Client: The target is a CENP-V/GFA domain-containing protein from Dikarya, possibly just one domain of it. What chemical problem does this site pose for a nanobody?

Consultant: It mixes oily side chains with charges of both signs, across strands and loops, so a binder must cover the former while accommodating the latter. Every structure and binding effect I describe is computed, not measured.

Client: The target sequence is MPKGSCLCGDIQYEYTGEPTLTALCHCNACQKWCGATSSSNLLLSRTQFKLVQGTPKTFEMPGDSGKINKRSFCGTCGSSLFGELELLPELIGIKAGTLDNGAADYGKVATEFYTEKRVGFCRAIDGAKQEPKFGN

The starting nanobody is QVQLVESGGGLVQAGGTLKLSCAASGSTSGIWEMAWYRQAPGKQRELVASIILGVITDYADSVKGRFTISKDNAENTLYLRMNSLKPEDTAVYYCKADSTSGRDLYDYWGQGTQVTVSS

Here is the predicted structure of the unmutated complex.
Amino acid sequence: MPKGSCLCGDIQYEYTGEPTLTALCHCNACQKWCGATSSSNLLLSRTQFKLVQGTPKTFEMPGDSGKINKRSFCGTCGSSLFGELELLPELIGIKAGTLDNGAADYGKVATEFYTEKRVGFCRAIDGAKQEPKFGN
Amino acid sequence: QVQLVESGGGLVQAGGTLKLSCAASGSTSGIWEMAWYRQAPGKQRELVASIILGVITDYADSVKGRFTISKDNAENTLYLRMNSLKPEDTAVYYCKADSTSGRDLYDYWGQGTQVTVSS
């Protein structure tokens, strides 16, 4: 049962089973919020996810669809933990970098989103579906 | 393993409508994308439409505005509603599912259903 936490350990979560989708997102919001070239995401059913310690802070803003994106992070250390999309209300997206004990290495990336925003020194992942945006 | 069964093909006059169905069964929980492809005689198989997570849709330019892809997640059934059909839409239509399992990615294909559009 994979477990995850923020950098300071105040917030801890776990999940069961396997993700529905493994994805990188290169959009500007993910780059800013994660402080990285992209976010690495496991999309889970909400029933697979359990917050076991602490209460994250949240930040809400609309995405490109106009639907609300809710981003949860640690108010003490700032770690970006997981997101929830109004467009996909049954799902929760964990930031794979917050997984413990090497679980960030989840295997294959199924898709990359916002590939039109991929920074120039990063290459496309072989075998991953390449989406310029979030659909057309 | 995932099994895909297409239905709904047939013969239709130009300007007509058809609705294709693809029922997915087996280990369906890891399916993150489903799609319709088509292949006309002597042509390469081409993407018609795809849907990620039941909501994120992509269409080939040749069908945009005429075809609608949708998925019933409760029934694990993919649909393609084809309006304003043209003779150039004549092809075998295939259902595809893309799935994650363990650390790997898998794809599965149906056997296809024939669509014939007469002028």

Numbering is sequential along each chain, with no antibody scheme. Each step is compared with the template, the best design so far. Does glutamate in place of the binder's Arg103 do anything to binding at all?

Consultant: Yes, it's predicted to weaken it. This CDR3 arginine forms a salt bridge with the target's Asp105 and a backbone hydrogen bond with its Lys108. Glutamate yields no reliable docked structure, plausibly because it sets acid against acid. Arginine stays.

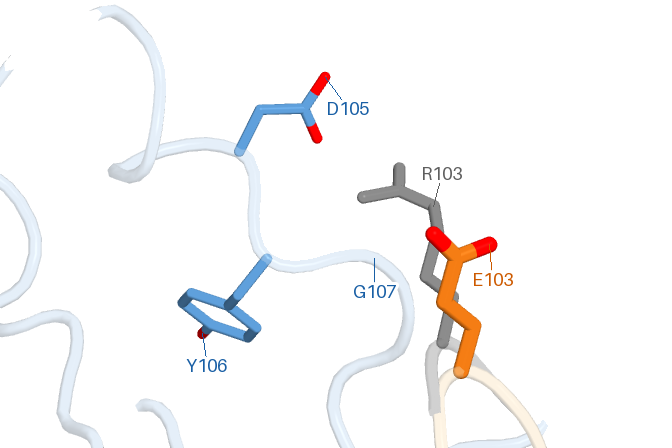
Glutamate (orange) in place of Arg103 (gray), with target Asp105, Tyr106 and Gly107 (blue). Only one of the repeated predictions is pictured each time, with dashes for its possible hydrogen bonds; only those that persist from model to model count as bonds in the text.

Client: Would lysine in place of Gly102 hurt how the binder sticks?

Consultant: No, it should help, by prediction. Both residues hydrogen-bond through their backbone to the target's Glu18. Lysine adds no contact itself, so the cause may be indirect: elsewhere, the binder gains contact with target Thr20, Leu87 and Lys129, while losing Thr111. Lys102 enters the template.

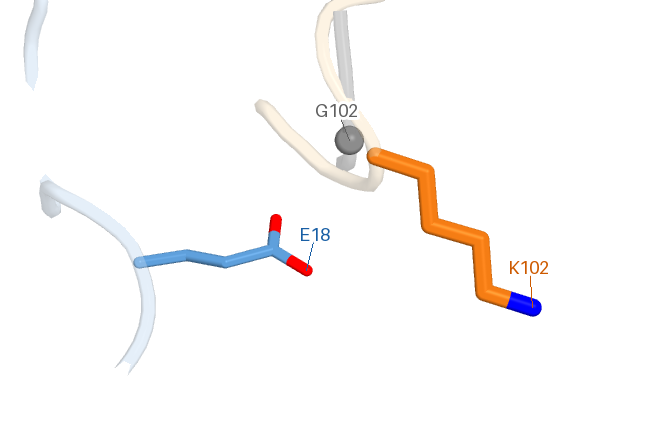
Lysine in place of Gly102, with target Glu18.

Client: Against that template, does threonine in place of Lys102 improve binding?

Consultant: No, predicted binding declines sharply. Threonine keeps the backbone bond, adds hydrogen bonds to target Glu18 and Lys108, and touches Pro19 and Tyr106. But the binder's Ser50 and Ile52 lose their hold around target Lys129 and Glu131, so local gains may come at CDR2's expense. Lysine stays.

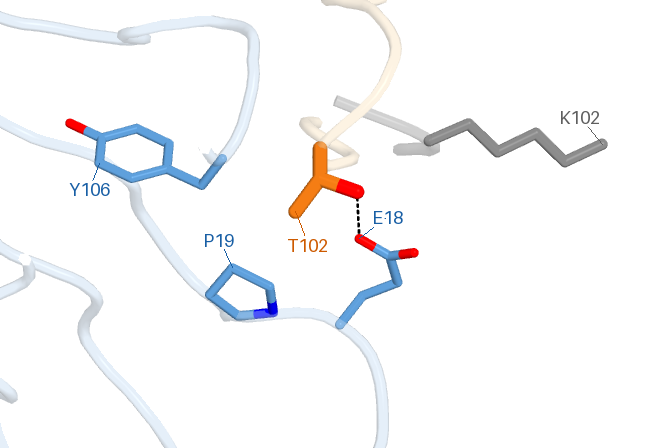
Threonine in place of Lys102, the old binder laid onto the new pose, with target Glu18, Pro19 and Tyr106.

Client: How would you describe the impact of methionine in place of the binder's Leu105?

Consultant: Negative, the prediction says. Both rest against target Lys108 and Ala110, but with methionine the binder's Arg103 loses its backbone bond to Lys108, and its Ile52 leaves target Phe113. The less flexible leucine may steady CDR3 better, and it remains.

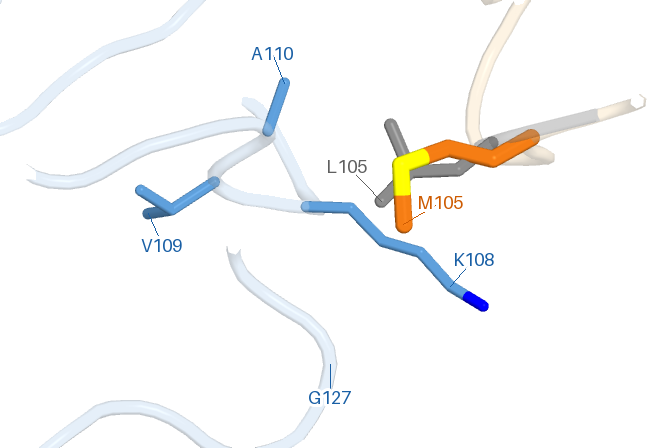
Methionine in place of Leu105, with target Lys108, Val109, Ala110 and Gly127.

Client: Does phenylalanine in place of Trp32 affect binding?

Consultant: Yes, it's expected to weaken it. This CDR1 tryptophan spans target Thr20, Leu21, Ala110 and Lys129. Phenylalanine reaches only Leu21 and Ala110, probably covering too little of the patch. Tryptophan is kept.

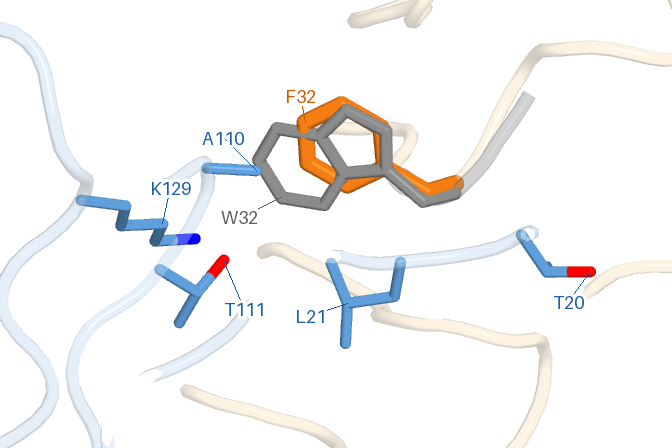
Phenylalanine in place of Trp32, with target Thr20, Leu21, Ala110, Thr111 and Lys129.

Client: Would tyrosine in place of Asp58 hurt?

Consultant: No, no real effect is predicted. In CDR2, aspartate pairs with target Lys129 and bonds to the Asn136 backbone, but sits near the like-charged Glu131. Tyrosine merely leans on Asn136. Lost attraction and relieved repulsion may cancel, and the template stands.

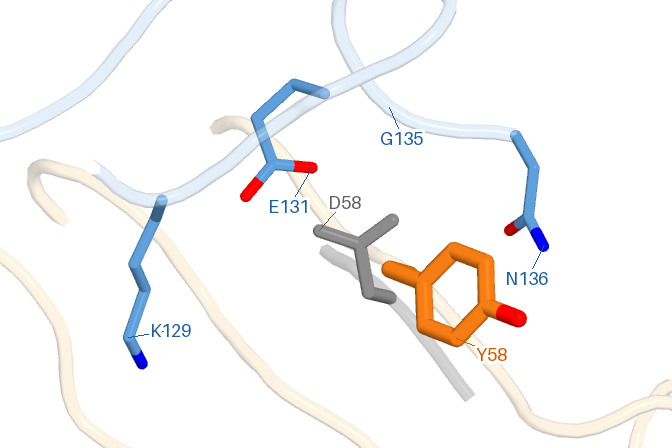
Tyrosine in place of Asp58, with target Lys129, Glu131, Gly135 and Asn136.

Client: Is binding improved with proline in place of Asp58 and phenylalanine in place of Tyr59?

Consultant: No, it falls steeply in the prediction. Both original residues hydrogen-bond to target Asn136, Tyr59 through its backbone, whereas the variant has no dependable placement. Proline could distort this stretch, but the substitutions can't be judged separately. Neither is kept.

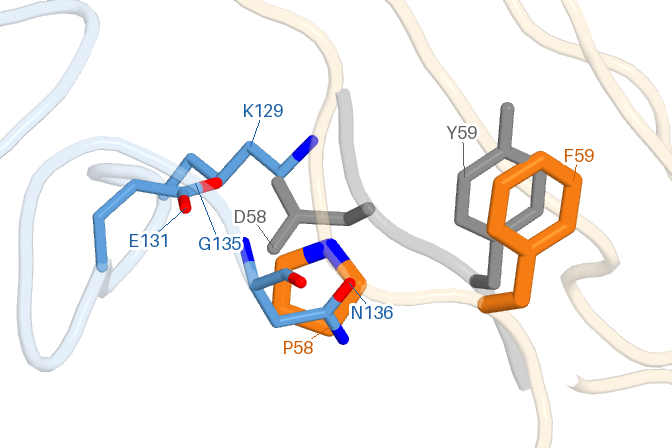
Proline in place of Asp58 and phenylalanine in place of Tyr59, laid onto the earlier pose, with target Lys129, Glu131, Gly135 and Asn136.

Client: What is the impact of glutamine in place of both Ser50 and Tyr59?

Consultant: Negative, as modelled. Binder position 50 trades its hydrogen bond to target Lys129 for contact with Asn136, while position 59 loses its bond to Asn136. A new salt bridge from the binder's Asp98 to Lys129 apparently doesn't compensate. Both are dropped.

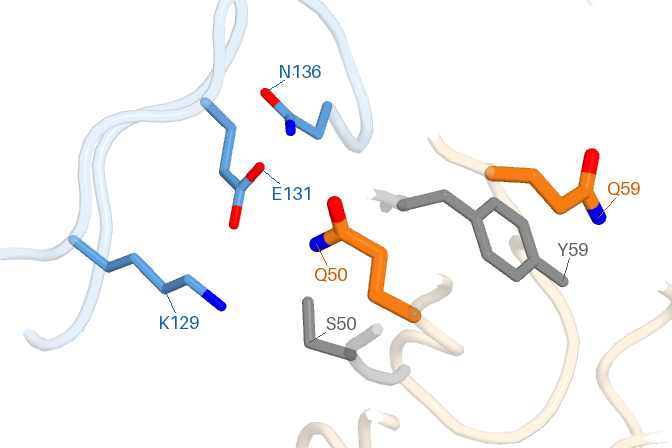
Glutamine in place of Ser50 and Tyr59, with target Lys129, Glu131 and Asn136.

Client: Do leucine in place of Ile52 and lysine in place of Asp58 do anything to binding?

Consultant: Yes, they're predicted to strengthen it. Leucine keeps target Phe113 and exchanges the charged Lys129 and Glu131 for Phe134, a more natural partner for an oily side chain. Lysine gives up aspartate's pairing with Lys129 but forms a salt bridge with Glu131, turning repulsion into attraction. Either could be responsible, and both join the template.

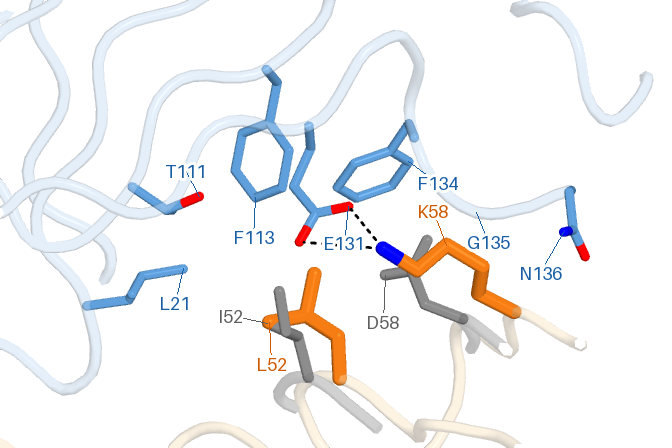
Leucine in place of Ile52 and lysine in place of Asp58, with target Phe113, Glu131, Phe134 and Asn136 among the residues drawn.

Client: Would leucine in place of Val55, with asparagine in place of Asp104, hurt?

Consultant: Yes, it's predicted to hurt badly. Leucine meets target Leu87 and Leu88 just as valine does, but the binder's Thr57 and Tyr59 lose their backbone bonds to target Asn136. Uncharged asparagine gives up the salt bridge to target Lys108. Neither can be singled out, and neither is retained.

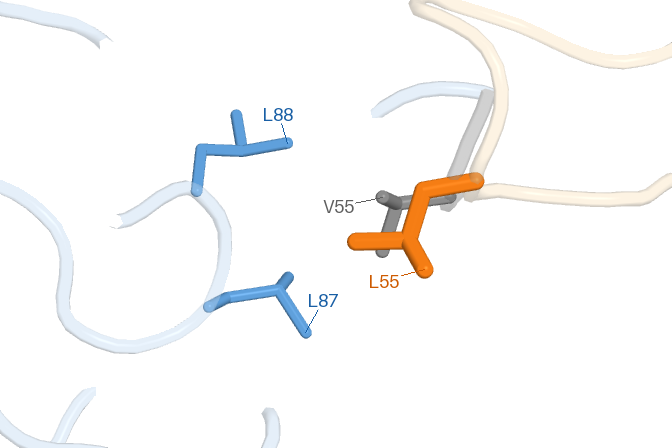
Leucine in place of Val55, with target Leu87 and Leu88.

Client: Does tyrosine in place of Trp32 improve on the template?

Consultant: No, computed binding is on a par. Tyrosine holds target Leu21 and Ala110 and picks up Thr20, while releasing Thr111 and Lys129. Its hydroxyl may supply reach that phenylalanine lacks. Tryptophan remains.

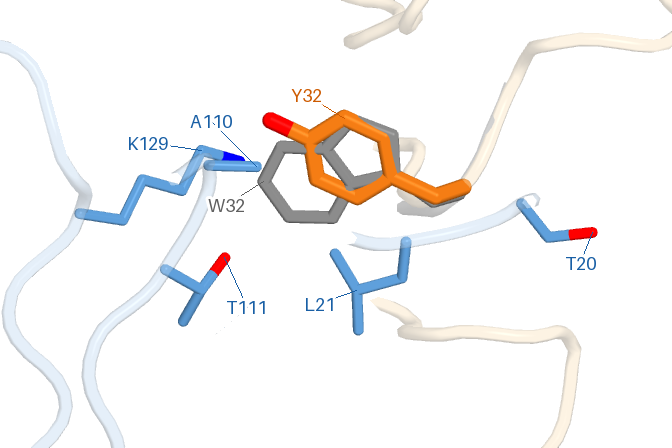
Tyrosine in place of Trp32, with target Thr20, Leu21, Ala110, Thr111 and Lys129.

Client: How would you describe the impact of leucine in place of Thr100?

Consultant: Positive, most likely, going by the prediction. This CDR3 threonine only grazes target Ala110, while leucine settles against Pro19, Leu21 and Thr22, probably burying nonpolar surface that was going unused. The binder's Arg103 also gains contact with target Asp105 and Tyr106. Leu100 is carried forward.

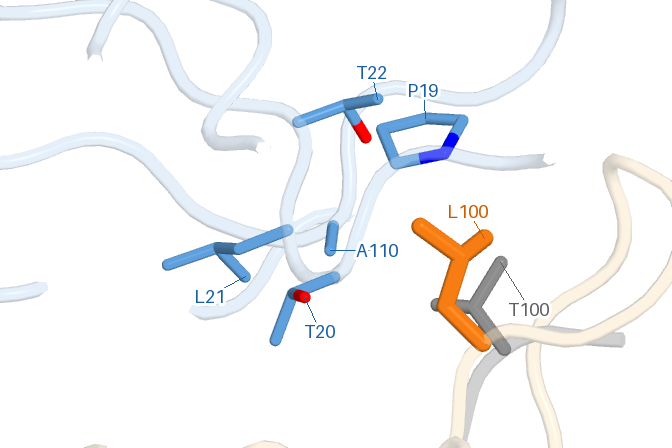
Leucine in place of Thr100, with target Pro19, Thr20, Leu21, Thr22 and Ala110.

Client: Does serine in place of Ile56 change binding at all?

Consultant: Yes, it's modelled to weaken it. This CDR2 isoleucine bridges target Leu87, Leu88 and Phe134. Serine touches Phe134 and bonds to its backbone but leaves both leucines, and the binder's backbone bonds to Asn136 vanish. A hydrogen bond seems a poor trade for that hydrophobic cover, so isoleucine stays.

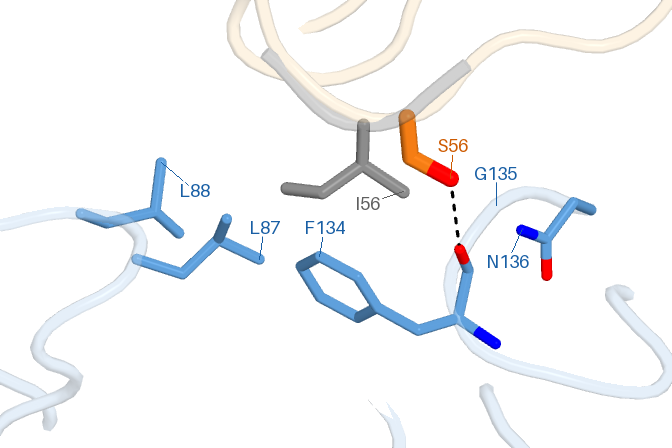
Serine in place of Ile56, with target Leu87, Leu88, Phe134, Gly135 and Asn136.

Client: Would asparagine in place of Leu100 hurt?

Consultant: Yes, it's expected to. Asparagine bonds to the backbone of target Pro19 but loses leucine's snug contact with Pro19, Leu21 and Thr22. The two are similar in size, which suggests that nonpolar character matters here. Leucine is retained.

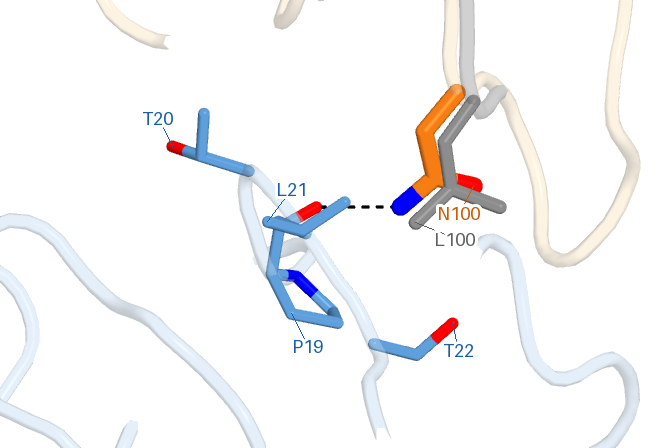
Asparagine in place of Leu100, with target Pro19, Thr20, Leu21 and Thr22.

Client: Does binding improve with lysine in place of Ile56 and tryptophan in place of Leu100?

Consultant: No, predicted binding declines. Lysine keeps only target Phe134, leaving Leu87 and Leu88, and the backbone bonds to Asn136 go. Tryptophan spreads over target Glu18, Pro19, Thr22 and Tyr106, with hydrogen bonds to Thr22 and Lys108, but misses Leu21. The loss at 56 echoes serine's, though tryptophan's own effect is unknown. Neither is adopted.

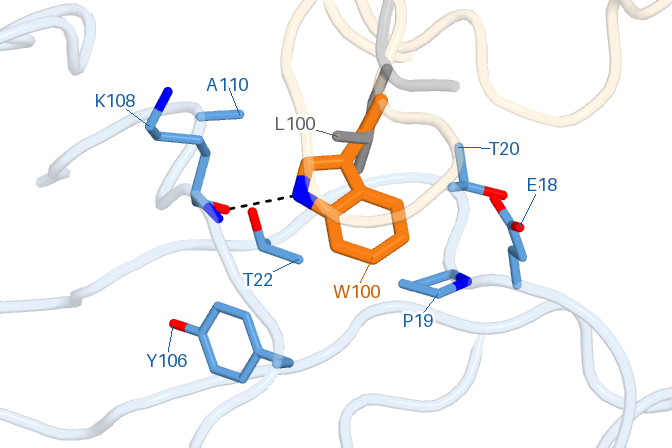
Tryptophan in place of Leu100, with target Glu18, Pro19, Thr22, Tyr106 and Lys108 among the residues drawn.

Client: What impact does isoleucine in place of Val55 have?

Consultant: A negative one, by the computation. Valine touches target Leu87 and Leu88, isoleucine only Leu88. The backbone bonds to target Asn136 disappear, as in the variant with leucine here, so extra bulk may nudge CDR2 out of position. Valine stays.

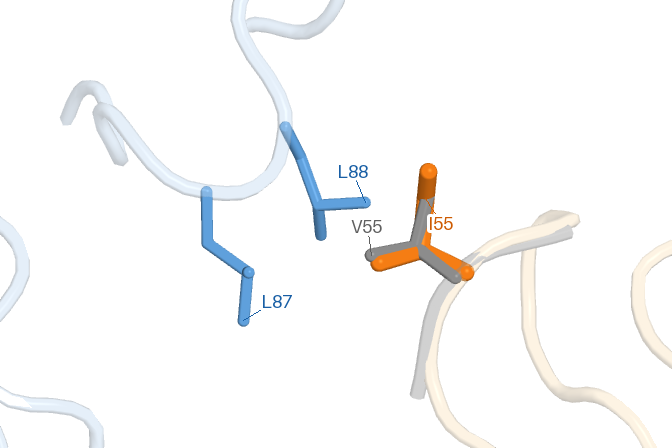
Isoleucine in place of Val55, with target Leu87 and Leu88.

Client: Does glutamate in place of Asp104 do anything to binding?

Consultant: Not really, it's predicted to be neutral. Aspartate's salt bridge to target Lys108 gives way to a glancing contact. That bridge may matter little, or keeping a negative charge nearby may suffice. The template is unchanged.

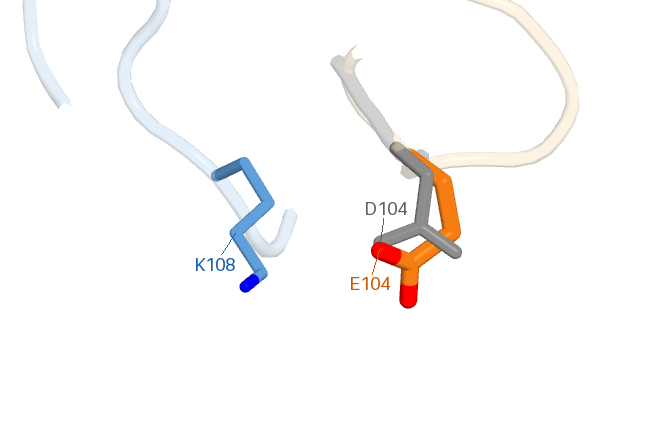
Glutamate in place of Asp104, with target Lys108.

Client: Which design is best overall?

Consultant: The one with leucine in place of Ile52, lysine in place of Asp58, leucine in place of Thr100 and lysine in place of Gly102. It is predicted to bind far better than the start, with a confidently modelled interface.

Its sequence is QVQLVESGGGLVQAGGTLKLSCAASGSTSGIWEMAWYRQAPGKQRELVASILLGVITKYADSVKGRFTISKDNAENTLYLRMNSLKPEDTAVYYCKADSLSKRDLYDYWGQGTQVTVSS

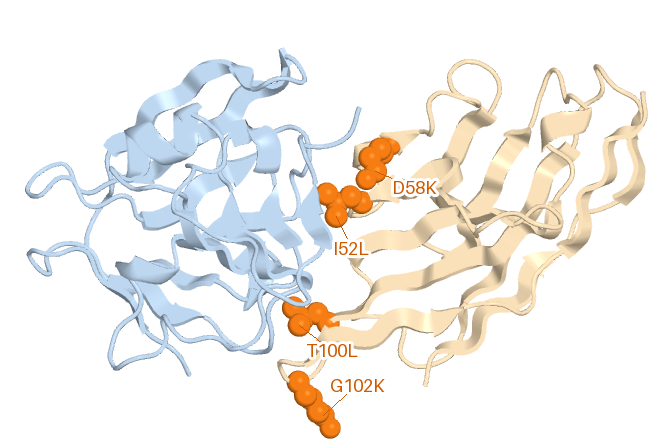
The final complex, target pale blue and binder pale orange, with side chains that differ from the start as orange spheres.

Client: So what does this target want from a binder?

Consultant: The predictions favor well-fitted hydrophobic cover. In CDR2, the binder's Leu52, Leu53, Val55 and Ile56 cover target Leu87, Leu88, Leu91, Phe113 and Phe134, while the backbone at 57 and 59 holds target Asn136. Binder position 32 suits tryptophan or tyrosine over target Leu21 and Ala110, and position 100 suits leucine against Pro19, Leu21 and Thr22.

Around those patches, they favor complementary charges: the binder's Lys58 opposite target Glu131, supported only together with Leu52, its Arg103 near target Asp105, and either acid at 104 near target Lys108. Lysine at binder position 102 and leucine at 105 are also preferred, perhaps indirectly.

They disfavor small polar residues at 56 and 100, extra bulk at 55, phenylalanine at 32, threonine at 102, glutamate at 103, and proline at 58 combined with phenylalanine at 59. Added contacts in one loop appear to be a poor bargain when another loop loses its grip.